A binder to this site on Prp, the ribosomal processing cysteine protease of Negativicoccus succinicivorans, has to cover a surface of mixed chemistry. A leucine on a helix and a phenylalanine on a nearby strand lie among charged side chains, so burying the greasy groups risks stripping water from the polar ones. All structures and binding outcomes here are computed predictions, not laboratory measurements.

The target sequence: MILVETQVTDGFCTGFSVNGHADYAEHGSDIVCAAVSAVTLTTAGGLKEVAKFRGHYETQSGMLTVQLTDAPDARSQLLIETMLNGLRQIQAQYPERLTIRERRR

The starting binder, a 119-residue nanobody: QVQLVESGGGVVQPGRSLRLSCAASGFTSDDDVMGWYRQAPGKQRELVAYIITSLGTIRYADSVKGRFTISRDNSKNTMYLQMNSLKPEDTAVYYCARVDLSGDELFYWGQGTQVTVSS

The predicted pose of the binder on its target:
């Protein structure tokens, strides 16, 4: 089971986490794990390296964490909403393999 | 040349409504994100609402959710912000903005329109 959680503050997404990345490496033939990893890591790279949003970007122990310190911005929201759209398509085909959850503050 | 022009600001009493317009011209991309920002005196500019046309996504700051409605008329290349139940804390200069991933600049801004809510 892969868990994606978005952090929502004041109506806008300020970060997200993905748990289960180490399971991807251990189960290398799992198409769902590979798809989620590609979508979420590409989004983190887009935020950090392309759009240059400041924040905490960490990958360890099968976990990806993104916590933006820059204020919510139409660009960061576009990247994150595009990620969520792709994840929802994966979830629709494999509902027992992927959970998408929102955490509000 | 690329241009964003806001209109519709004014001075109103609390509880009243205003409708802001943002006319865009000179853009060549169809799949842009547009949004409204505001800047109150002494504060930094903050995101109020945005629309992603290609995804059908609309999001609002919690402070305006249920009171403000963003919409877009693609045939007129115009975005709107309907502001109902206005409060004194909504007083700010309102800016429309456009993200253009295909352009030389990532952000384009209008000149701003003043909204003042006071008794």
């Amino acid at each position: 089971m892969i868990l994606v959680e978005t952090q929502v503050t004041d109506g806008f997404c300020t970060g997200f986490s993905v748990n289960g990345h180490a399971d991807y490496a251990e189960h290398g033939s799992d198409i769902v794990c590979a798809a989620v990893s590609a979508v979420t890591l590409t989004t983190a790279g887009g935020l950090k390296e392309v759009a240059k949003f400041r924040g905490h970007y960490e990958t360890q122990s099968g976990m990806l964490t993104v916590q933006l310190t820059d204020a919510p911005d139409a660009r960061s929201q576009l990247l994150i909403e595009t990620m969520l759209n792709g994840l929802r398509q994966i979830q629709a085909q494999y509902p027992e393999r992927l959970t998408i959850r929102e955490r509000r503050r | 040349q690329v241009q964003l022009v806001e209109s519709g600001g004014g001075v109103v009493q609390p509880g009243r409504s205003l409708r802001l317009s943002c006319a865009a011209s000179g853009f060549t991309s169809d799949d842009d994100v547009m949004g409204w920002y505001r800047q109150a005196p002494g504060k930094q500019r903050e995101l109020v609402a945005y629309i992603i046309t290609s995804l059908g996504t609309i999001r609002y700051a919690d402070s305006v959710k249920g009171r403000f409605t963003i919409s877009r008329d693609n045939s007129k290349n115009t975005m709107y912000l309907q502001m109902n139940s206005l409060k004194p804390e909504d007083t700010a200069v309102y800016y429309c903005a456009r993200v253009d991933l295909s352009g030389d600049e990532l952000f384009y801004w209008g000149q701003g329109t003043q909204v003042t809510v006071s008794s």

Numbering runs sequentially along each chain and follows no antibody scheme. Each variant is made from the template, meaning the best design so far, and is compared with it.

T57W is predicted to be a large loss for binding. In CDR2 of the template, T57 rests against the target's E81, whereas the tryptophan variant cannot be placed on the target with any confidence. An indole is probably too bulky for the space that threonine occupies.

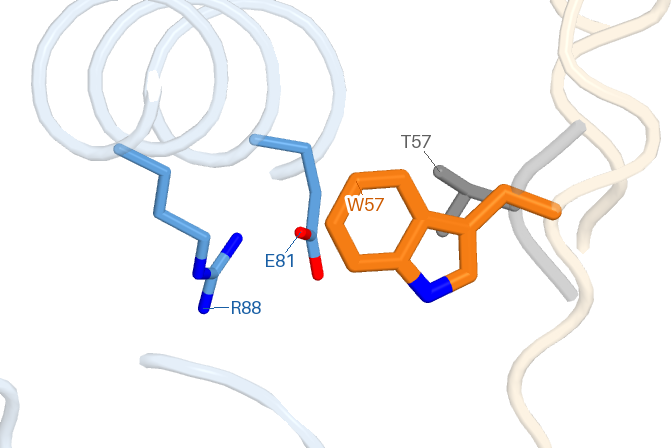
T57W near the target's E81 and R88, with the old side chain in gray, the new one in orange and target residues in blue. Here and below, any dashes link polar atoms that lie close in one sampled model; some don't hold up in repeat predictions, and the text doesn't count them.

On this prediction, Y50N would make binding much weaker. The binder's Y50, in CDR2, lies against the target's F12 and Q77 and hydrogen-bonds to its E81, linking strand and helix. With asparagine no reliable complex emerges, plausibly because the short amide can neither cover the same surface nor reach as far.

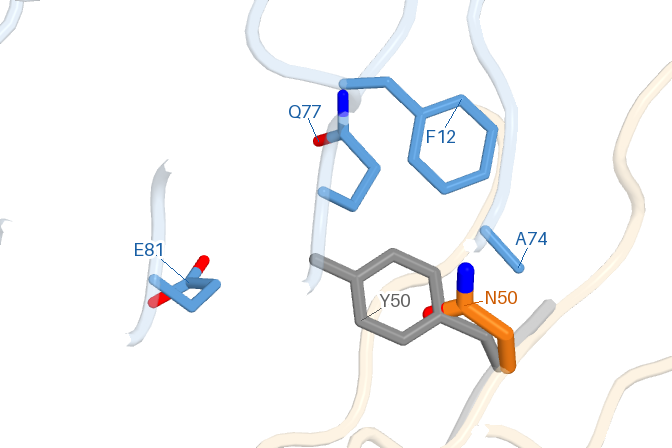
Y50N, laid onto the template's pose, with the target's F12, A74, Q77 and E81.

Relative to the template, T57Y is expected to bind far worse. The threonine's contact with the target's E81 gives way to an uncertain binding mode. Tyrosine keeps a hydroxyl yet fares like tryptophan, which points to size as the difficulty.

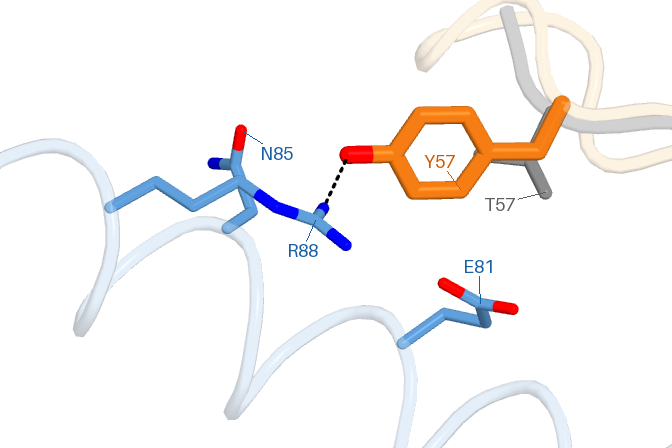
T57Y with the target's E81, N85 and R88.

In terms of predicted binding, R59Y is a long step backward from the template. R59 of CDR2 leans on the target's F12 and forms a salt bridge with its E81. The tyrosine variant has no well-defined placement, perhaps because a rigid, neutral ring fits poorly where a flexible, cationic chain lay.

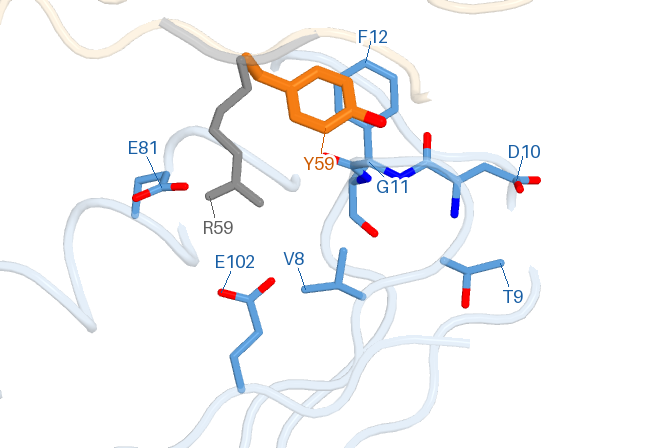
R59Y, laid onto the template's pose, with target residues including D10, G11, F12 and E81.

Swapped into the template, R59K does not appreciably alter modelled binding. Lysine keeps the contact with the target's F12 but gives up the salt bridge to E81. That bridge therefore seems dispensable, at least while the side chain stays long, flexible and positive. The template keeps arginine.

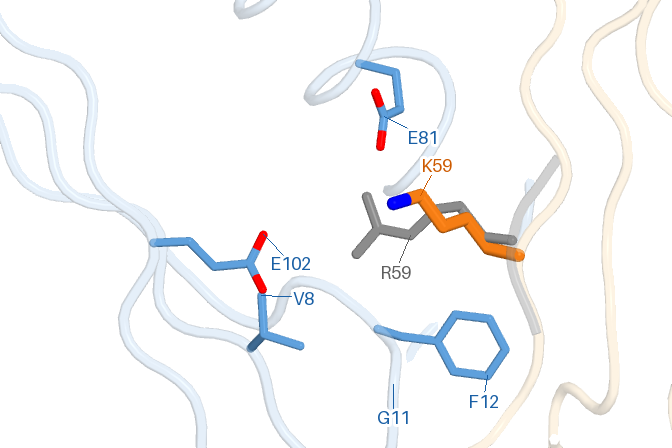
R59K with the target's V8, G11, F12, E81 and E102.

G103S leaves the nanobody about as good a binder in the prediction. Neither glycine nor serine makes a lasting contact from this CDR3 position, so the added hydroxyl apparently has nothing on the target to engage. The mutation is not kept.

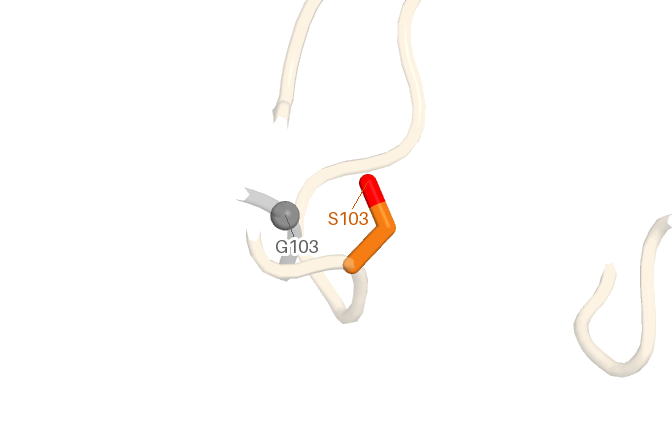
G103S, with no target residue close enough to draw.

V33A is a large predicted gain for binding. In CDR1, valine presses on the target's L78, while alanine only grazes it. Reduced contact does not by itself explain a gain, but the branched valine may crowd L78 and keep the surrounding interface from settling. This variant becomes the template.

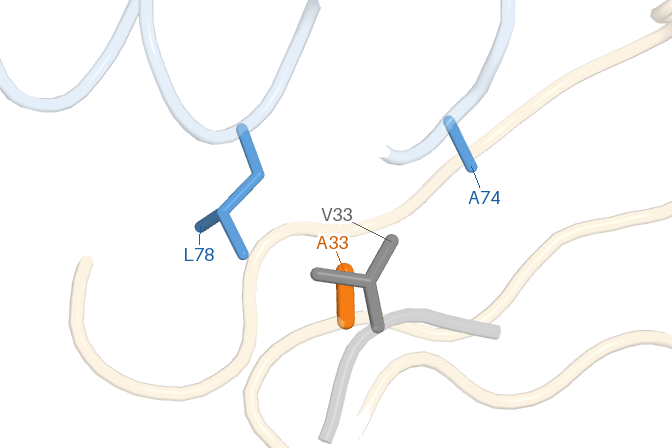
V33A with the target's A74 and L78.

On this prediction, D32Y would make binding weaker. Aspartate and tyrosine alike only brush the target's L78 from CDR1, so the ring adds no real packing. Elsewhere, the binder's framework residue Y37 loses a hydrogen bond to the target's D73, though that need not be the cause. D32 stays.

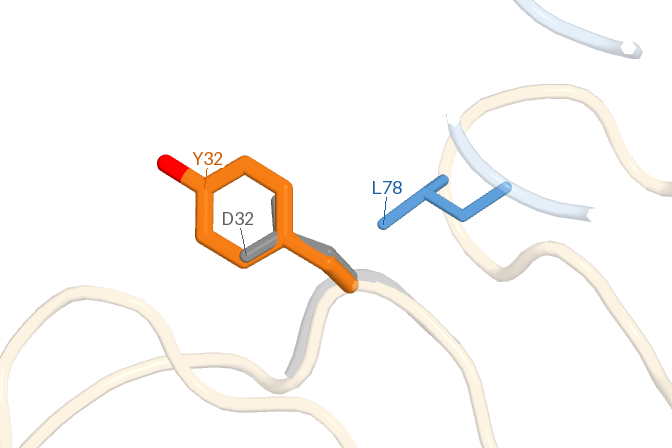
D32Y with the target's L78.

Relative to the template, D104P is expected to bind worse. This CDR3 position has no stable contact with the target before or after, so contacts do not explain the result. Proline restricts the backbone and may disfavor the shape the loop takes in the complex.

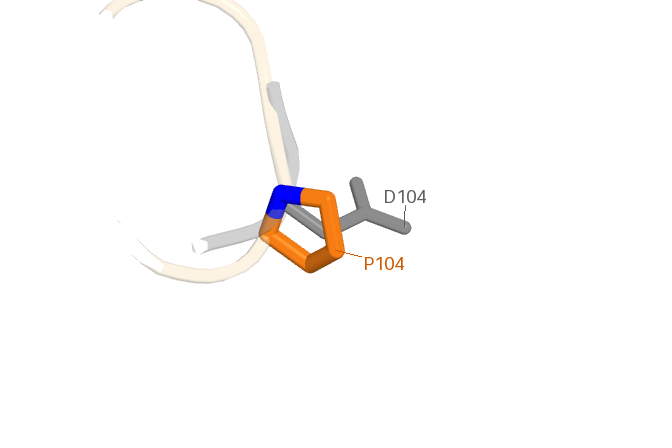
D104P, with no target residue near enough to show.

In terms of computed binding, R59P is a major step backward. In the current template, the arginine touches the target's F12 and pairs with E81, while sitting near the like charge of the target's R88. Proline removes that possible repulsion, yet yields no dependable complex. It lacks the reach and charge shared by arginine and lysine, and may also distort the backbone.

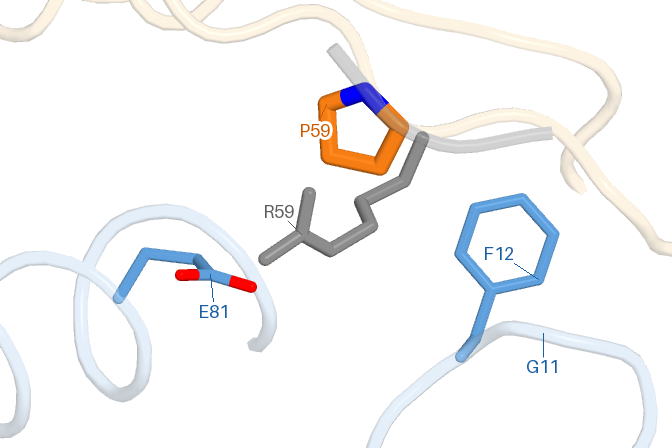
R59P with the target's G11, F12 and E81.

Swapped into the template, F107Q boosts predicted binding. Both side chains lie against the target's R75 from CDR3, and a polar amide may suit that charged neighborhood better than a phenyl ring. The interface also shifts: the binder's L106 gains contact with the target's A51, while its Y37 loses the hydrogen bond to the target's D73 and its L47 leaves the target's P72. Which of these changes matters is unclear. F107Q joins V33A in the template.

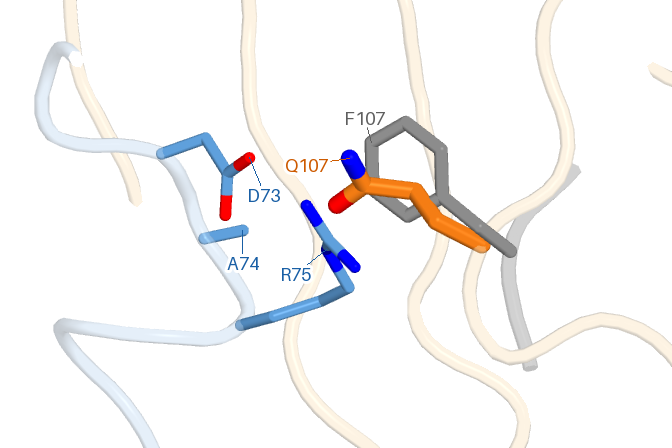
F107Q with the target's D73, A74 and R75.

A33M leaves the nanobody a weaker binder in the prediction. In this template A33 sits against the target's L78. Methionine keeps that contact and also reaches the target's A74, while the binder's L106 comes away from the target's A51. Together with the valine result, this suggests that position 33 has little room and that extra bulk displaces other parts of the binder.

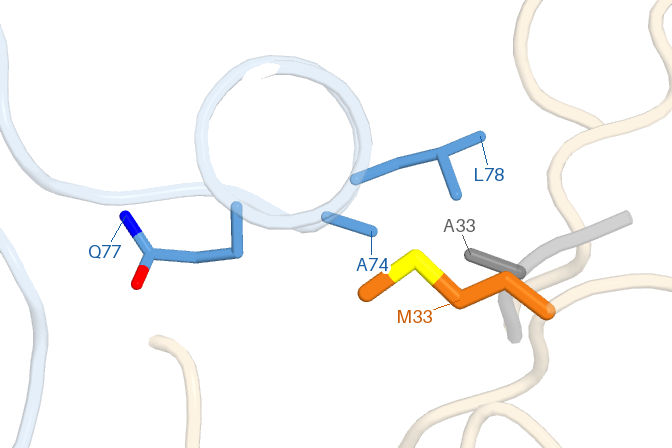
A33M with the target's A74, Q77 and L78.

Y50W is computed to be a large loss for binding. Tryptophan touches the target's A74 in place of F12, Q77 and E81, and the hydrogen bond to E81 disappears. The binder's V99 also leaves the target's R75, and a new salt bridge from the binder's R59 to the target's E102 does not compensate. Since both a smaller and a larger residue do poorly, the site appears to fit tyrosine's particular combination of ring and hydroxyl.

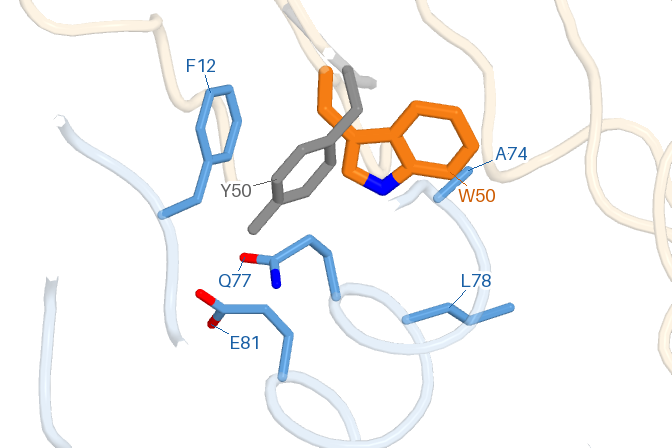
Y50W with the target's F12, A74, Q77, L78 and E81.

On this prediction, I52M would make binding weaker. Either residue contacts the target's L78 and E81 from CDR2, but the neighbors loosen with methionine: the binder's A33 parts from L78, and its Y50 and L55 no longer pack against E81. The binder's L47 does regain the target's P72. Isoleucine's compact, branched shape may be what lets this cluster close around the helix.

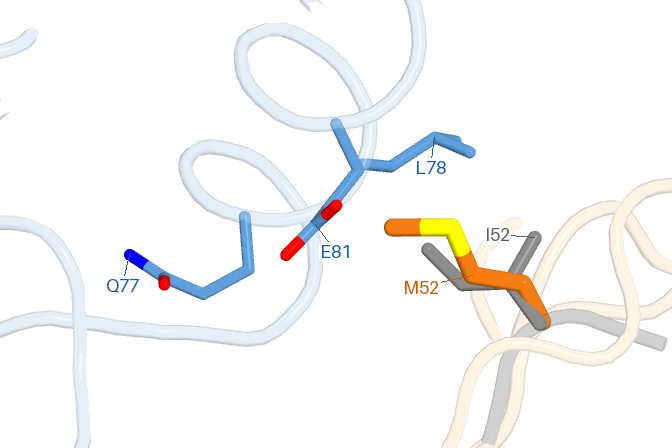
I52M with the target's Q77, L78 and E81.

Relative to the template, I52P is expected to bind worse. Proline loses the target's L78 and scarcely reaches E81. The binder's Y50 trades its contacts with the target's F12 and E81, hydrogen bond included, for contact with A74 and a hydrogen bond to the backbone of L78. The backbone of the binder's T57 now bonds to E81. As with methionine, replacing isoleucine seems to unsettle the residues around it.

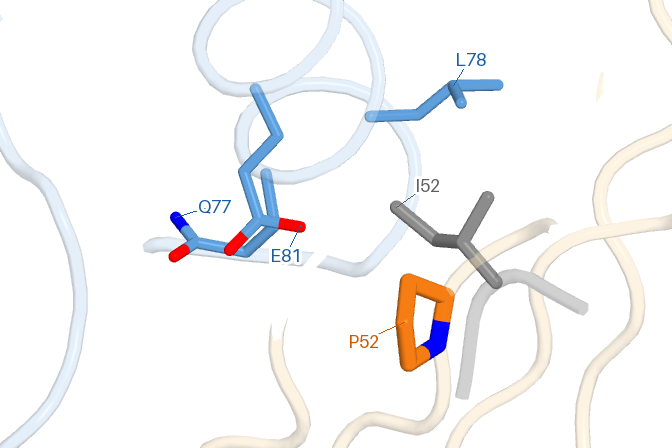
I52P with the target's Q77, L78 and E81.

In terms of predicted binding, S102D is neither a clear gain nor a clear loss. Neither residue holds a contact with the target from this part of CDR3, and the new charge presumably stays in water. The template keeps serine.

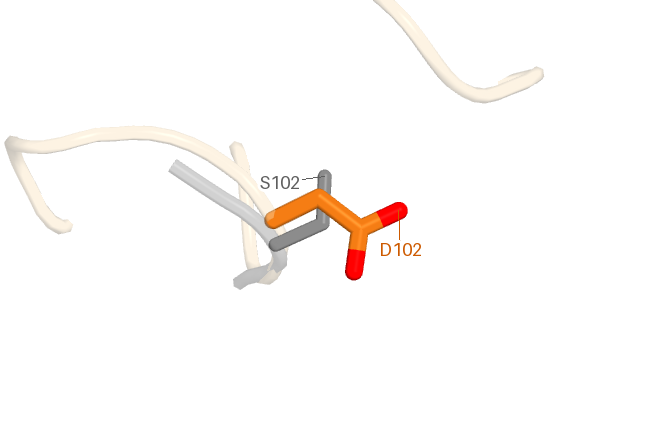
S102D, with no target residue within drawing range.

Swapped into the template, L55F makes little difference to modelled binding. The CDR2 leucine lies against the target's E81 and N85, and phenylalanine keeps these contacts while adding the target's T82. There seems to be room for a ring but no reward for it, and leucine stays.

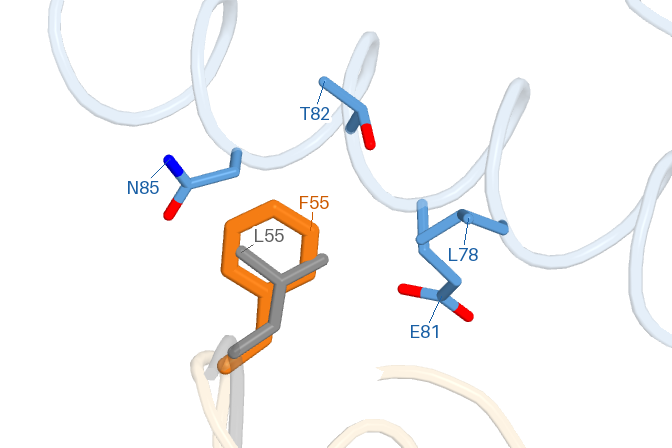
L55F with the target's L78, E81, T82 and N85.

L106D leaves the nanobody a roughly equal binder in the prediction. The CDR3 leucine touches the target's A51, whereas aspartate only skims the target's R75 and forms no salt bridge. Either the A51 contact is worth little or a loose attraction to the arginine offsets its loss. The mutation is not carried forward.

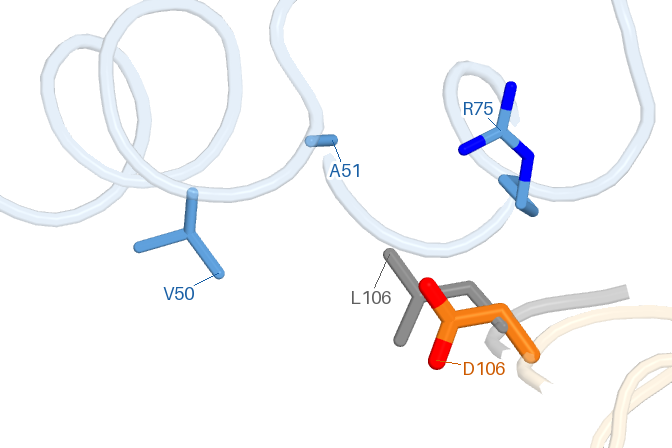
L106D with the target's V50, A51 and R75.

The best design overall carries V33A and F107Q. Its interface is modelled with confidence, and it is predicted to bind far better than the starting nanobody.

Its sequence: QVQLVESGGGVVQPGRSLRLSCAASGFTSDDDAMGWYRQAPGKQRELVAYIITSLGTIRYADSVKGRFTISRDNSKNTMYLQMNSLKPEDTAVYYCARVDLSGDELQYWGQGTQVTVSS

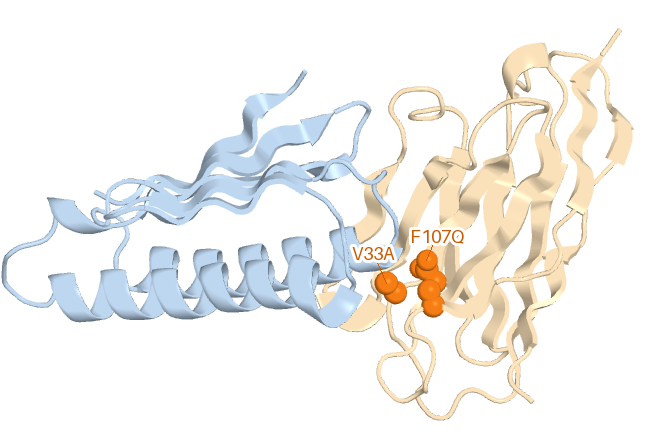
The final complex, with the target in pale blue, the binder in pale orange and the side chains that differ from the start as orange spheres.

The predictions favor a binder that fits closely around the target's L78 and E81 while reaching across to its F12, and CDR2 does much of that work. On the binder, they prefer tyrosine at 50 for packing and a hydrogen bond, branched isoleucine at 52, a small residue such as threonine at 57, and a long cation, arginine or lysine, at 59. Outside CDR2, they favor a residue as small as alanine at 33, facing the target's L78, and polar glutamine over phenylalanine at 107, beside the target's R75.

Other binder residues fill out the modelled interface, though no variant tests them. Y37 hydrogen-bonds to the backbone of the target's A74, L47 and A61 flank the target's F12, D62 engages the target's D10, G11 and R104, and V99 rests on the target's A74, R75 and L78. Binder positions 55, 102, 103 and 106 accept the mutations tried without benefit. The predictions argue against aromatic rings at 32, 57 and 59, added bulk at 33, asparagine or tryptophan at 50, methionine at 52, and proline at 52, 59 or 104. On this surface they favor side chains that fit the available space over those that simply touch more of the target.